Researcher: The target is an SCP2 domain-containing protein from Bacillaceae, possibly a single domain of it. The site spans strands, helices and their connecting loops.

Target sequence: MAIEEKLKTLVTKMNEDSSGLNGLQATYSFDITDEDHLEWGVKVSPEQVELSESLLEDADCLLRMNASNFEKLLDGTLNATSAFMMGKIKAKGDLTYALKLQNVLNNYR

Starting minibinder: NLDEYDPEFDDPKVILKRLKVFYNYFKKRGKKKLARKFLKRIRFYESSDDPAKRYRKIVKLHRKYEKEVLEAAKEYLKSQ

Folding the sequences together gives this model.
Amino acid sequence: MAIEEKLKTLVTKMNEDSSGLNGLQATYSFDITDEDHLEWGVKVSPEQVELSESLLEDADCLLRMNASNFEKLLDGTLNATSAFMMGKIKAKGDLTYALKLQNVLNNYR
Amino acid sequence: NLDEYDPEFDDPKVILKRLKVFYNYFKKRGKKKLARKFLKRIRFYESSDDPAKRYRKIVKLHRKYEKEVLEAAKEYLKSQ
Repeated sequence: MAIEEKLKTLVTKMNEDSSGLNGLQATYSFDITDEDHLEWGVKVSPEQVELSESLLEDADCLLRMNASNFEKLLDGTLNATSAFMMGKIKAKGDLTYALKLQNVLNNYR
Repeated sequence: NLDEYDPEFDDPKVILKRLKVFYNYFKKRGKKKLARKFLKRIRFYESSDDPAKRYRKIVKLHRKYEKEVLEAAKEYLKSQ
């Protein structure tokens, strides 16, 4: 699946060169609503990123979106802030972490 | 489904704040008919006791005026 491969590629790049993480320390859960209800956990630390095929309990930020918007987020073609305002992304937890993630993703595209 | 109301994600206070942002933007830009549509939706949202119904009406409104809503959201965020 192209989205899964894109996500894993990004995580690999982040682990090969963690400087683009900008010292981020955060946990994210992604709930993808329309393709077999995919669930991803992403634990970001300043020097590594760990990927899980499940939601992380007590994640700093839980994000819910459809597969198309998740792919756009990974590709850098989705404006995350506008998407939140329009309801294309639902978020629970500390929303500033969603914005920080968007900035980090820009460093690895 | 993101078109469905979810009490874990869809905080009524946040939703009302966003509607008011859009209403004020359209009013400021002289888009009186569109501003009135958003004001009507704000009033309905405030008075309704059916969370799913009031959320669905917002989804329909945003979908119908997606271009205008996106423009308003971008302009609001620039001012923050």

Modeller: All structures and outcomes here are computed, so statements about binding describe modelled interface quality, untested by experiment.

Researcher: What about glutamine in place of binder Leu70, which rests against target Met86?

Modeller: It is predicted to be tolerated, without benefit, so leucine stays. Gln70 hydrogen-bonds to target Asn79 and touches Ser82, perhaps offsetting the lost nonpolar contact.

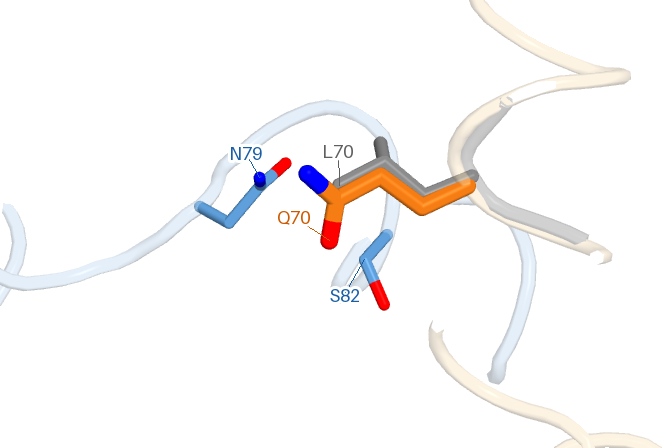
Glutamine in place of Leu70 near target Asn79 and Ser82, with the old side chain gray, the new one orange and target residues blue. In every panel, a dashed line is a polar contact in that particular model; the text goes by what most predictions agree on, which may be fewer bonds.

Researcher: And asparagine in place of Lys74, which grazes target Ser82?

Modeller: Predicted binding is much stronger, and this becomes the running best. Asn74 only brushes target Thr81, which hardly explains the gain. Shifts elsewhere may contribute, including a new backbone hydrogen bond between binder Asp3 and target Gly87.

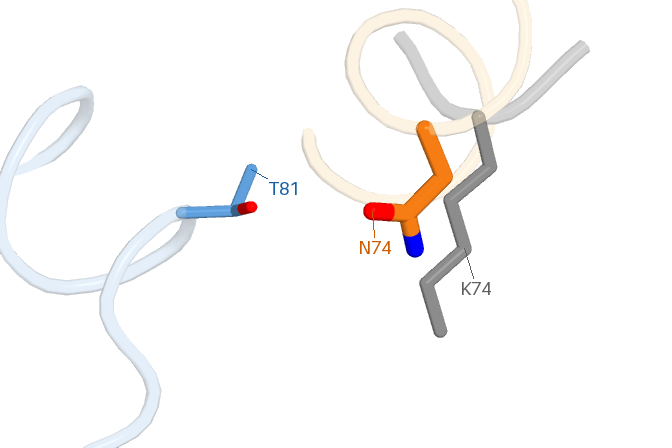
Asparagine in place of Lys74, near target Thr81.

Researcher: Next is asparagine in place of Leu70, now against target Thr81 and Ser82.

Modeller: That is computed to be highly unfavorable and is dropped. Asn70 meets target Met86, and binder Asp3 loses its backbone bond, suggesting a cost beyond the changed position.

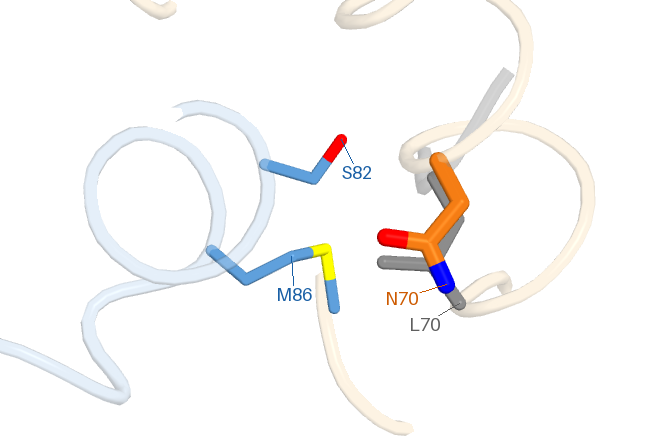
Asparagine in place of Leu70, near target Ser82 and Met86.

Researcher: This round pairs tryptophan in place of Phe9 with methionine in place of Glu66. Phe9 reaches from a loop onto the target's strands, while Glu66 hydrogen-bonds to target Ser82 and touches Met86.

Modeller: Together they are predicted to weaken binding, so neither is kept. Trp9 retains the strand contacts and adds target Leu63. Met66 lies against target Met85 and Met86, possibly displacing binder His62 and Val69, which lose Met86. Neither change can be blamed alone.

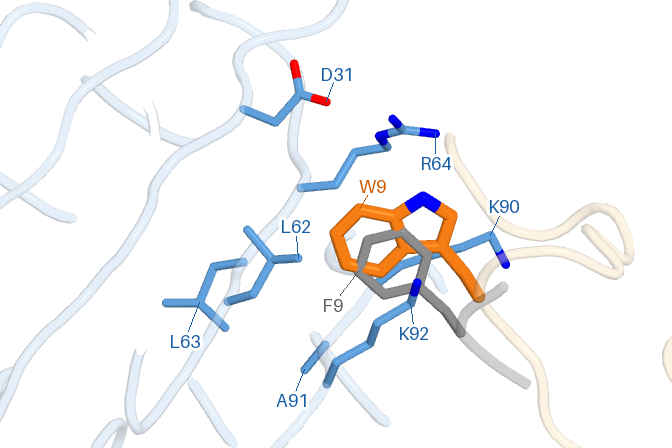
Tryptophan in place of Phe9, near target Leu62, Leu63, Arg64, Lys90, Ala91 and Lys92.

Researcher: How about asparagine in place of Arg18, which contacts target Phe84 and Met85 from the binder's first helix?

Modeller: It is predicted to be advantageous and is carried forward. Asn18 keeps Met85, while binder Val14 reaches Phe84 and binder Val21 reaches Met85. The shorter side chain may let its helix settle against this hydrophobic patch.

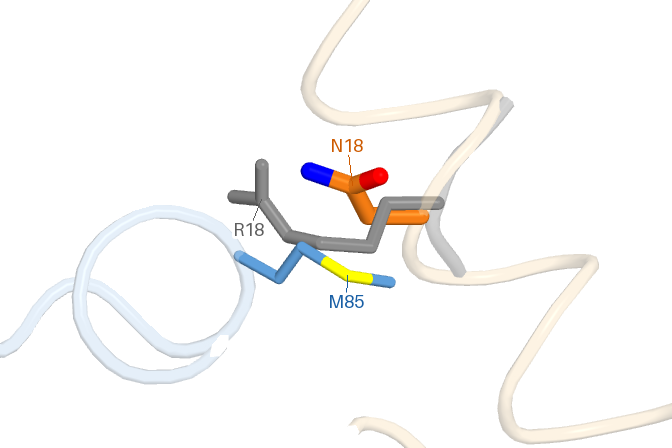
Asparagine in place of Arg18, beside target Met85.

Researcher: And phenylalanine in place of Tyr45, a second-helix residue with no lasting target contact?

Modeller: This is computed to be favorable and joins the running best. Phe45 has no lasting contact either, so the interface does not explain why removing the hydroxyl helps.

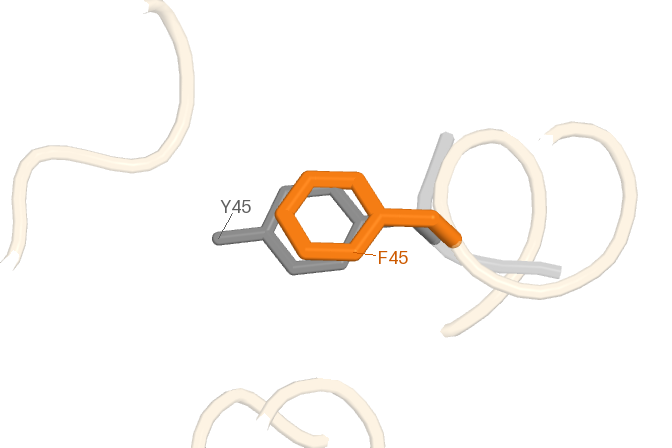
Phenylalanine in place of Tyr45, with no target residue close enough to show.

Researcher: What does alanine do in place of Tyr55, which brushes target Lys90 from the third helix?

Modeller: It is predicted to be severely damaging, so tyrosine remains. No reliable bound arrangement emerges. The large ring may support the binder's own structure in a way a methyl group cannot.

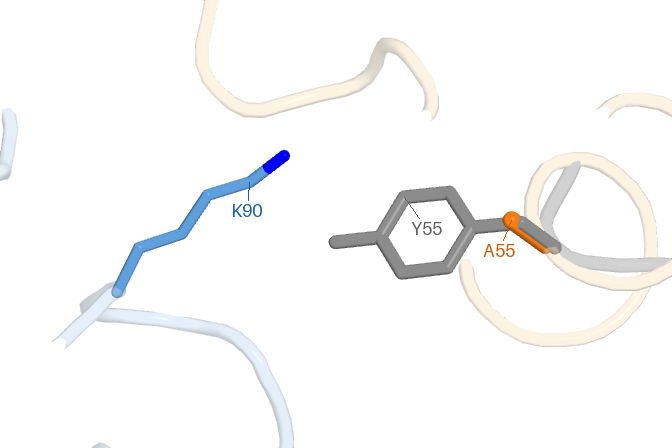
Alanine in place of Tyr55, overlaid on the earlier pose near target Lys90.

Researcher: Then aspartate in place of Tyr5, a loop residue lightly touching target Lys90?

Modeller: Predicted binding is far weaker, and the change is discarded. Asp5 makes no persistent contact, despite carrying the opposite charge to lysine, and the binder sits differently. Tyrosine may help shape this loop.

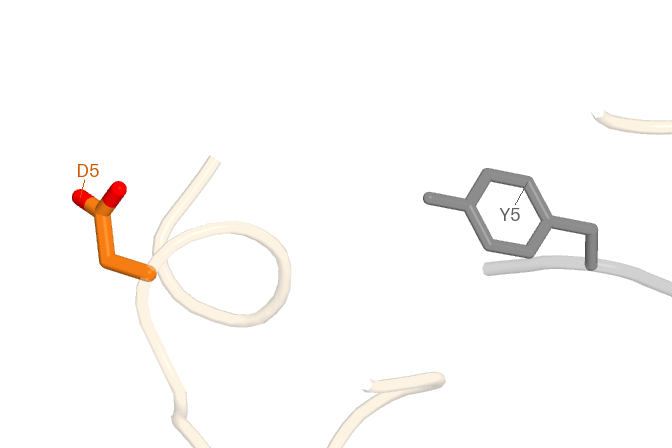
Aspartate in place of Tyr5, with no target residue near enough to draw.

Researcher: And aspartate in place of Leu2, which lies against target Arg64, Met65 and Lys90?

Modeller: That is predicted to weaken binding sharply, so leucine stays. Asp2 merely skims target Gly87, Lys88 and Lys90. Arginine and lysine have long hydrocarbon stems, and this spot probably rewards covering them more than matching their charge.

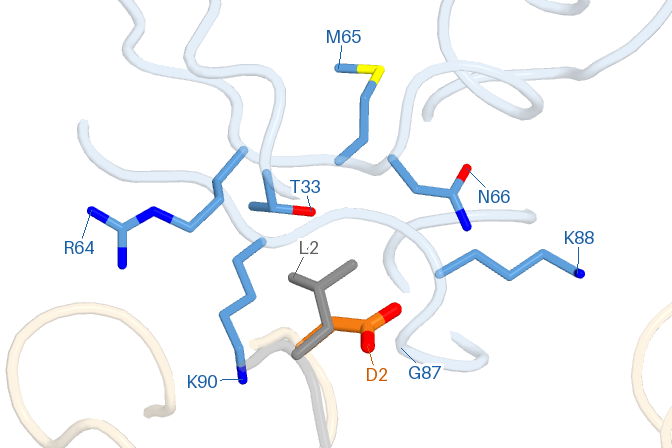
Aspartate in place of Leu2, near target Arg64, Met65, Gly87, Lys88 and Lys90.

Researcher: What about valine in place of Asp10, which leans on target Lys90 and forms a salt bridge with it?

Modeller: It is computed to be neutral and is not adopted. Val10 still touches Lys90, and the pose shifts. A new backbone hydrogen bond from binder Phe9 to target Ala91 may help offset the missing salt bridge.

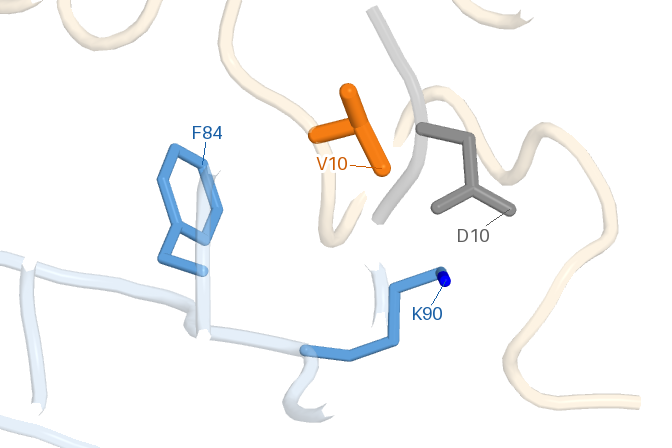
Valine in place of Asp10, near target Phe84 and Lys90.

Researcher: How does threonine fare in place of Tyr5, with its glancing contact on target Lys90?

Modeller: It is predicted to be very damaging and is left out. Thr5 finds no stable partner, and the pose again differs. Since a neutral replacement also suffers, losing the ring is a likelier cause than aspartate's charge.

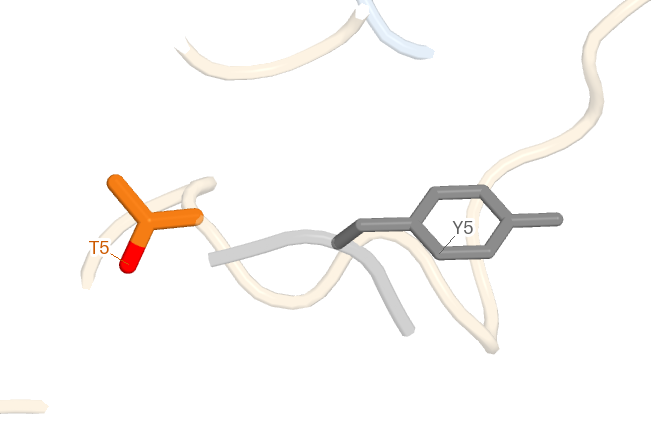
Threonine in place of Tyr5, with no target residue within drawing range.

Researcher: Next is tyrosine in place of His62, which meets target Met86 from the third helix.

Modeller: Predicted binding is about the same, leaving the running best unchanged. Tyr62 keeps that contact, probably because either ring can rest against methionine. Binder Arg63 gains hydrogen bonds to the target backbone at Met86 and Gly87, without evident benefit.

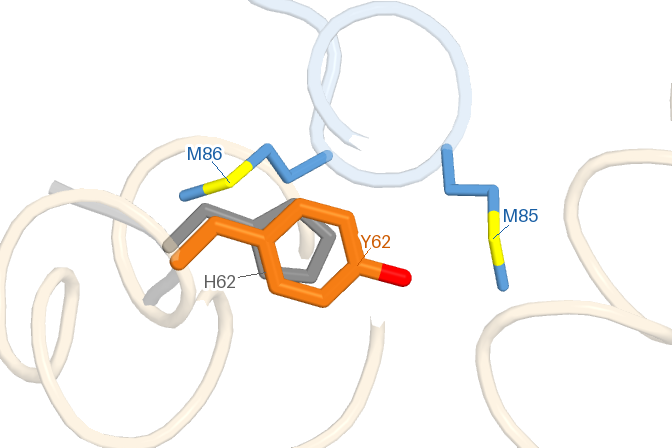
Tyrosine in place of His62, beside target Met85 and Met86.

Researcher: And isoleucine in place of His62, at that same Met86 contact?

Modeller: It is predicted to be tolerated, though histidine is retained. Ile62 also touches target Met86, suggesting that this contact does not require an aromatic ring.

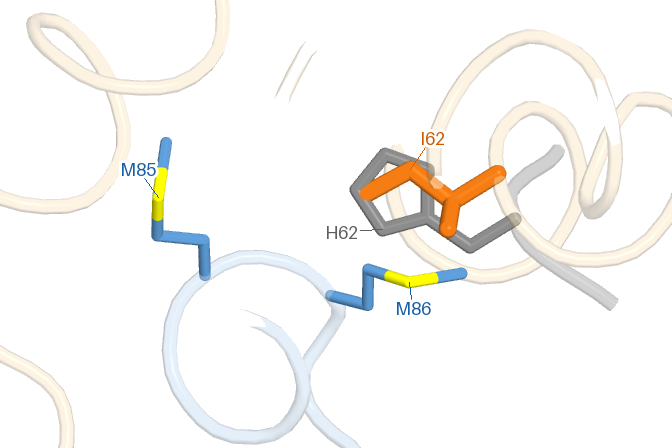
Isoleucine in place of His62, beside target Met85 and Met86.

Researcher: What about methionine in place of Ala73, which sits against target Ser82 and Met85 from the fourth helix?

Modeller: That is computed to be strongly unfavorable, so alanine stays. Met73 contacts target Thr81 and Met85, while binder Val14 loses target Phe84 and binder Glu8 loses its salt bridge to target Lys92. Extra bulk at a close approach probably disturbs the wider fit.

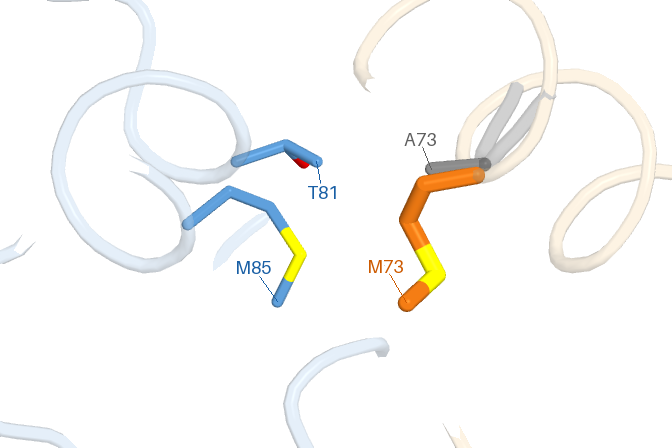
Methionine in place of Ala73, near target Thr81 and Met85.

Researcher: Then histidine in place of Asp6, a loop residue salt-bridged to target Arg64?

Modeller: Predicted binding is much weaker, and aspartate is kept. His6 scarcely reaches Arg64. Being mostly uncharged, histidine presumably cannot replace the attraction to arginine.

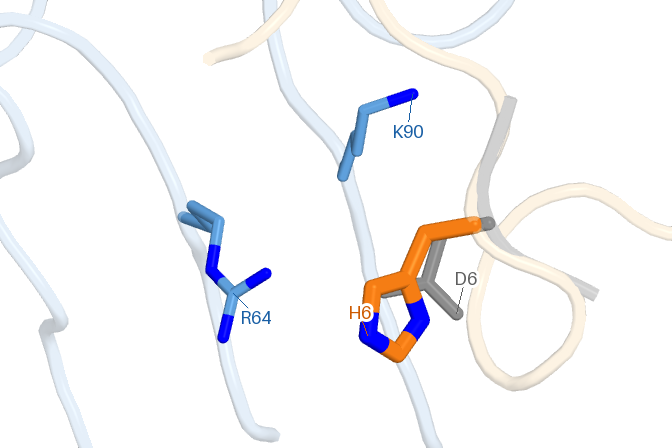
Histidine in place of Asp6, near target Arg64 and Lys90.

Researcher: This round has leucine in place of Glu66 and histidine in place of Leu77. Glu66 forms a salt bridge with target Lys88, and Leu77 touches target Thr81, Ser82 and Met85.

Modeller: The pair is predicted to be highly damaging and is dropped. No dependable pose remains. Losing the charge pair, making a nonpolar contact more polar, or both could be responsible.

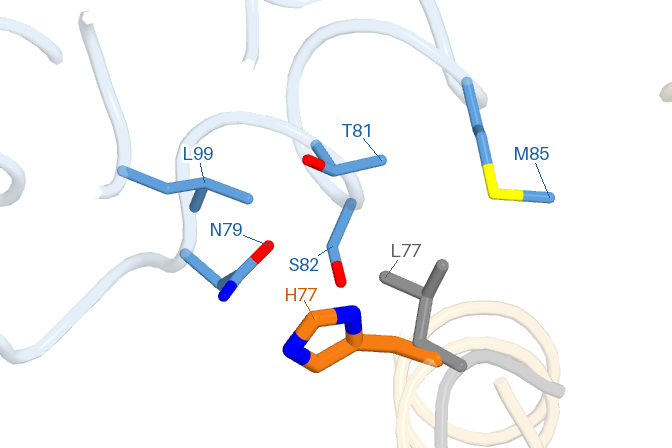
Histidine in place of Leu77, overlaid on the earlier pose near target Thr81, Ser82, Met85 and Leu99.

Researcher: How about aspartate in place of Glu68 with asparagine in place of Leu70? Glu68 has no persistent target contact, and Leu70 now rests on target Met86.

Modeller: Together they are predicted to strengthen binding, and both are kept. Asn70 hydrogen-bonds to target Ser82, while Asp68 stays off the interface. The pose shifts, bringing binder Ile15 onto target Phe84 and Met85, although binder Asp6 loses its salt bridge. Asn70 was very unfavorable earlier, so its effect seems to depend on its surroundings, but the roles of Asp68 and the intervening changes cannot be separated.

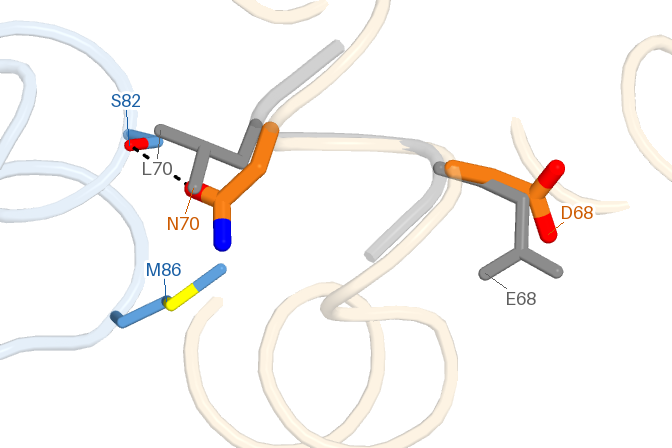
Asparagine in place of Leu70 and aspartate in place of Glu68, with target Ser82 and Met86.

Researcher: Which design is best overall?

Modeller: The one combining Asn18, Phe45, Asp68, Asn70 and Asn74. Its interface is confidently modelled, and predicted binding is much stronger than at the start.

Final sequence: NLDEYDPEFDDPKVILKNLKVFYNYFKKRGKKKLARKFLKRIRFFESSDDPAKRYRKIVKLHRKYEKDVNEAANEYLKSQ

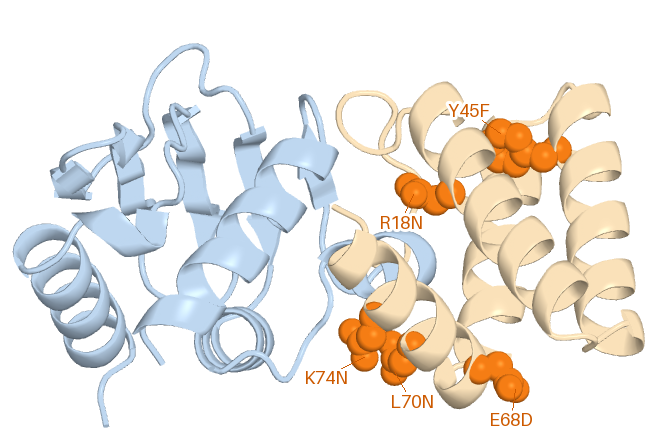
The final complex, with the target pale blue, the binder pale orange and side chains that differ from the start as orange spheres.

Researcher: What does this target want from a binder?

Modeller: Along the target's positively charged strands, the predictions favor a loop mixing hydrophobic and acidic side chains. Binder Leu2 and Phe9 cover target Arg64 and Lys90, while binder Glu8 and Asp10 pair with target Lys92 and Lys90. The charge at position 10 appears dispensable, whereas aspartate is preferred to histidine at 6, even though its bridge is absent from the final model.

Around target Phe84, Met85 and Met86, they favor nonpolar cover from binder Val14, Ile15, Leu19, Phe22, Val59 and Val69, with compact asparagine at 18 and some freedom at 62. On the binder's fourth helix, Glu66 pairs with target Lys88, asparagines at 70 and 74 hydrogen-bond to target Ser82 and Asn79, small Ala73 fits closely, and Tyr76 and Leu77 cover target Leu99.

The predictions argue against an acid at binder position 2, bulk at 73, replacing Glu66 and Leu77 together with leucine and histidine, and assuming that Asn70 suits every background. They also favor keeping the tyrosines at 5 and 55, however light their target contacts look.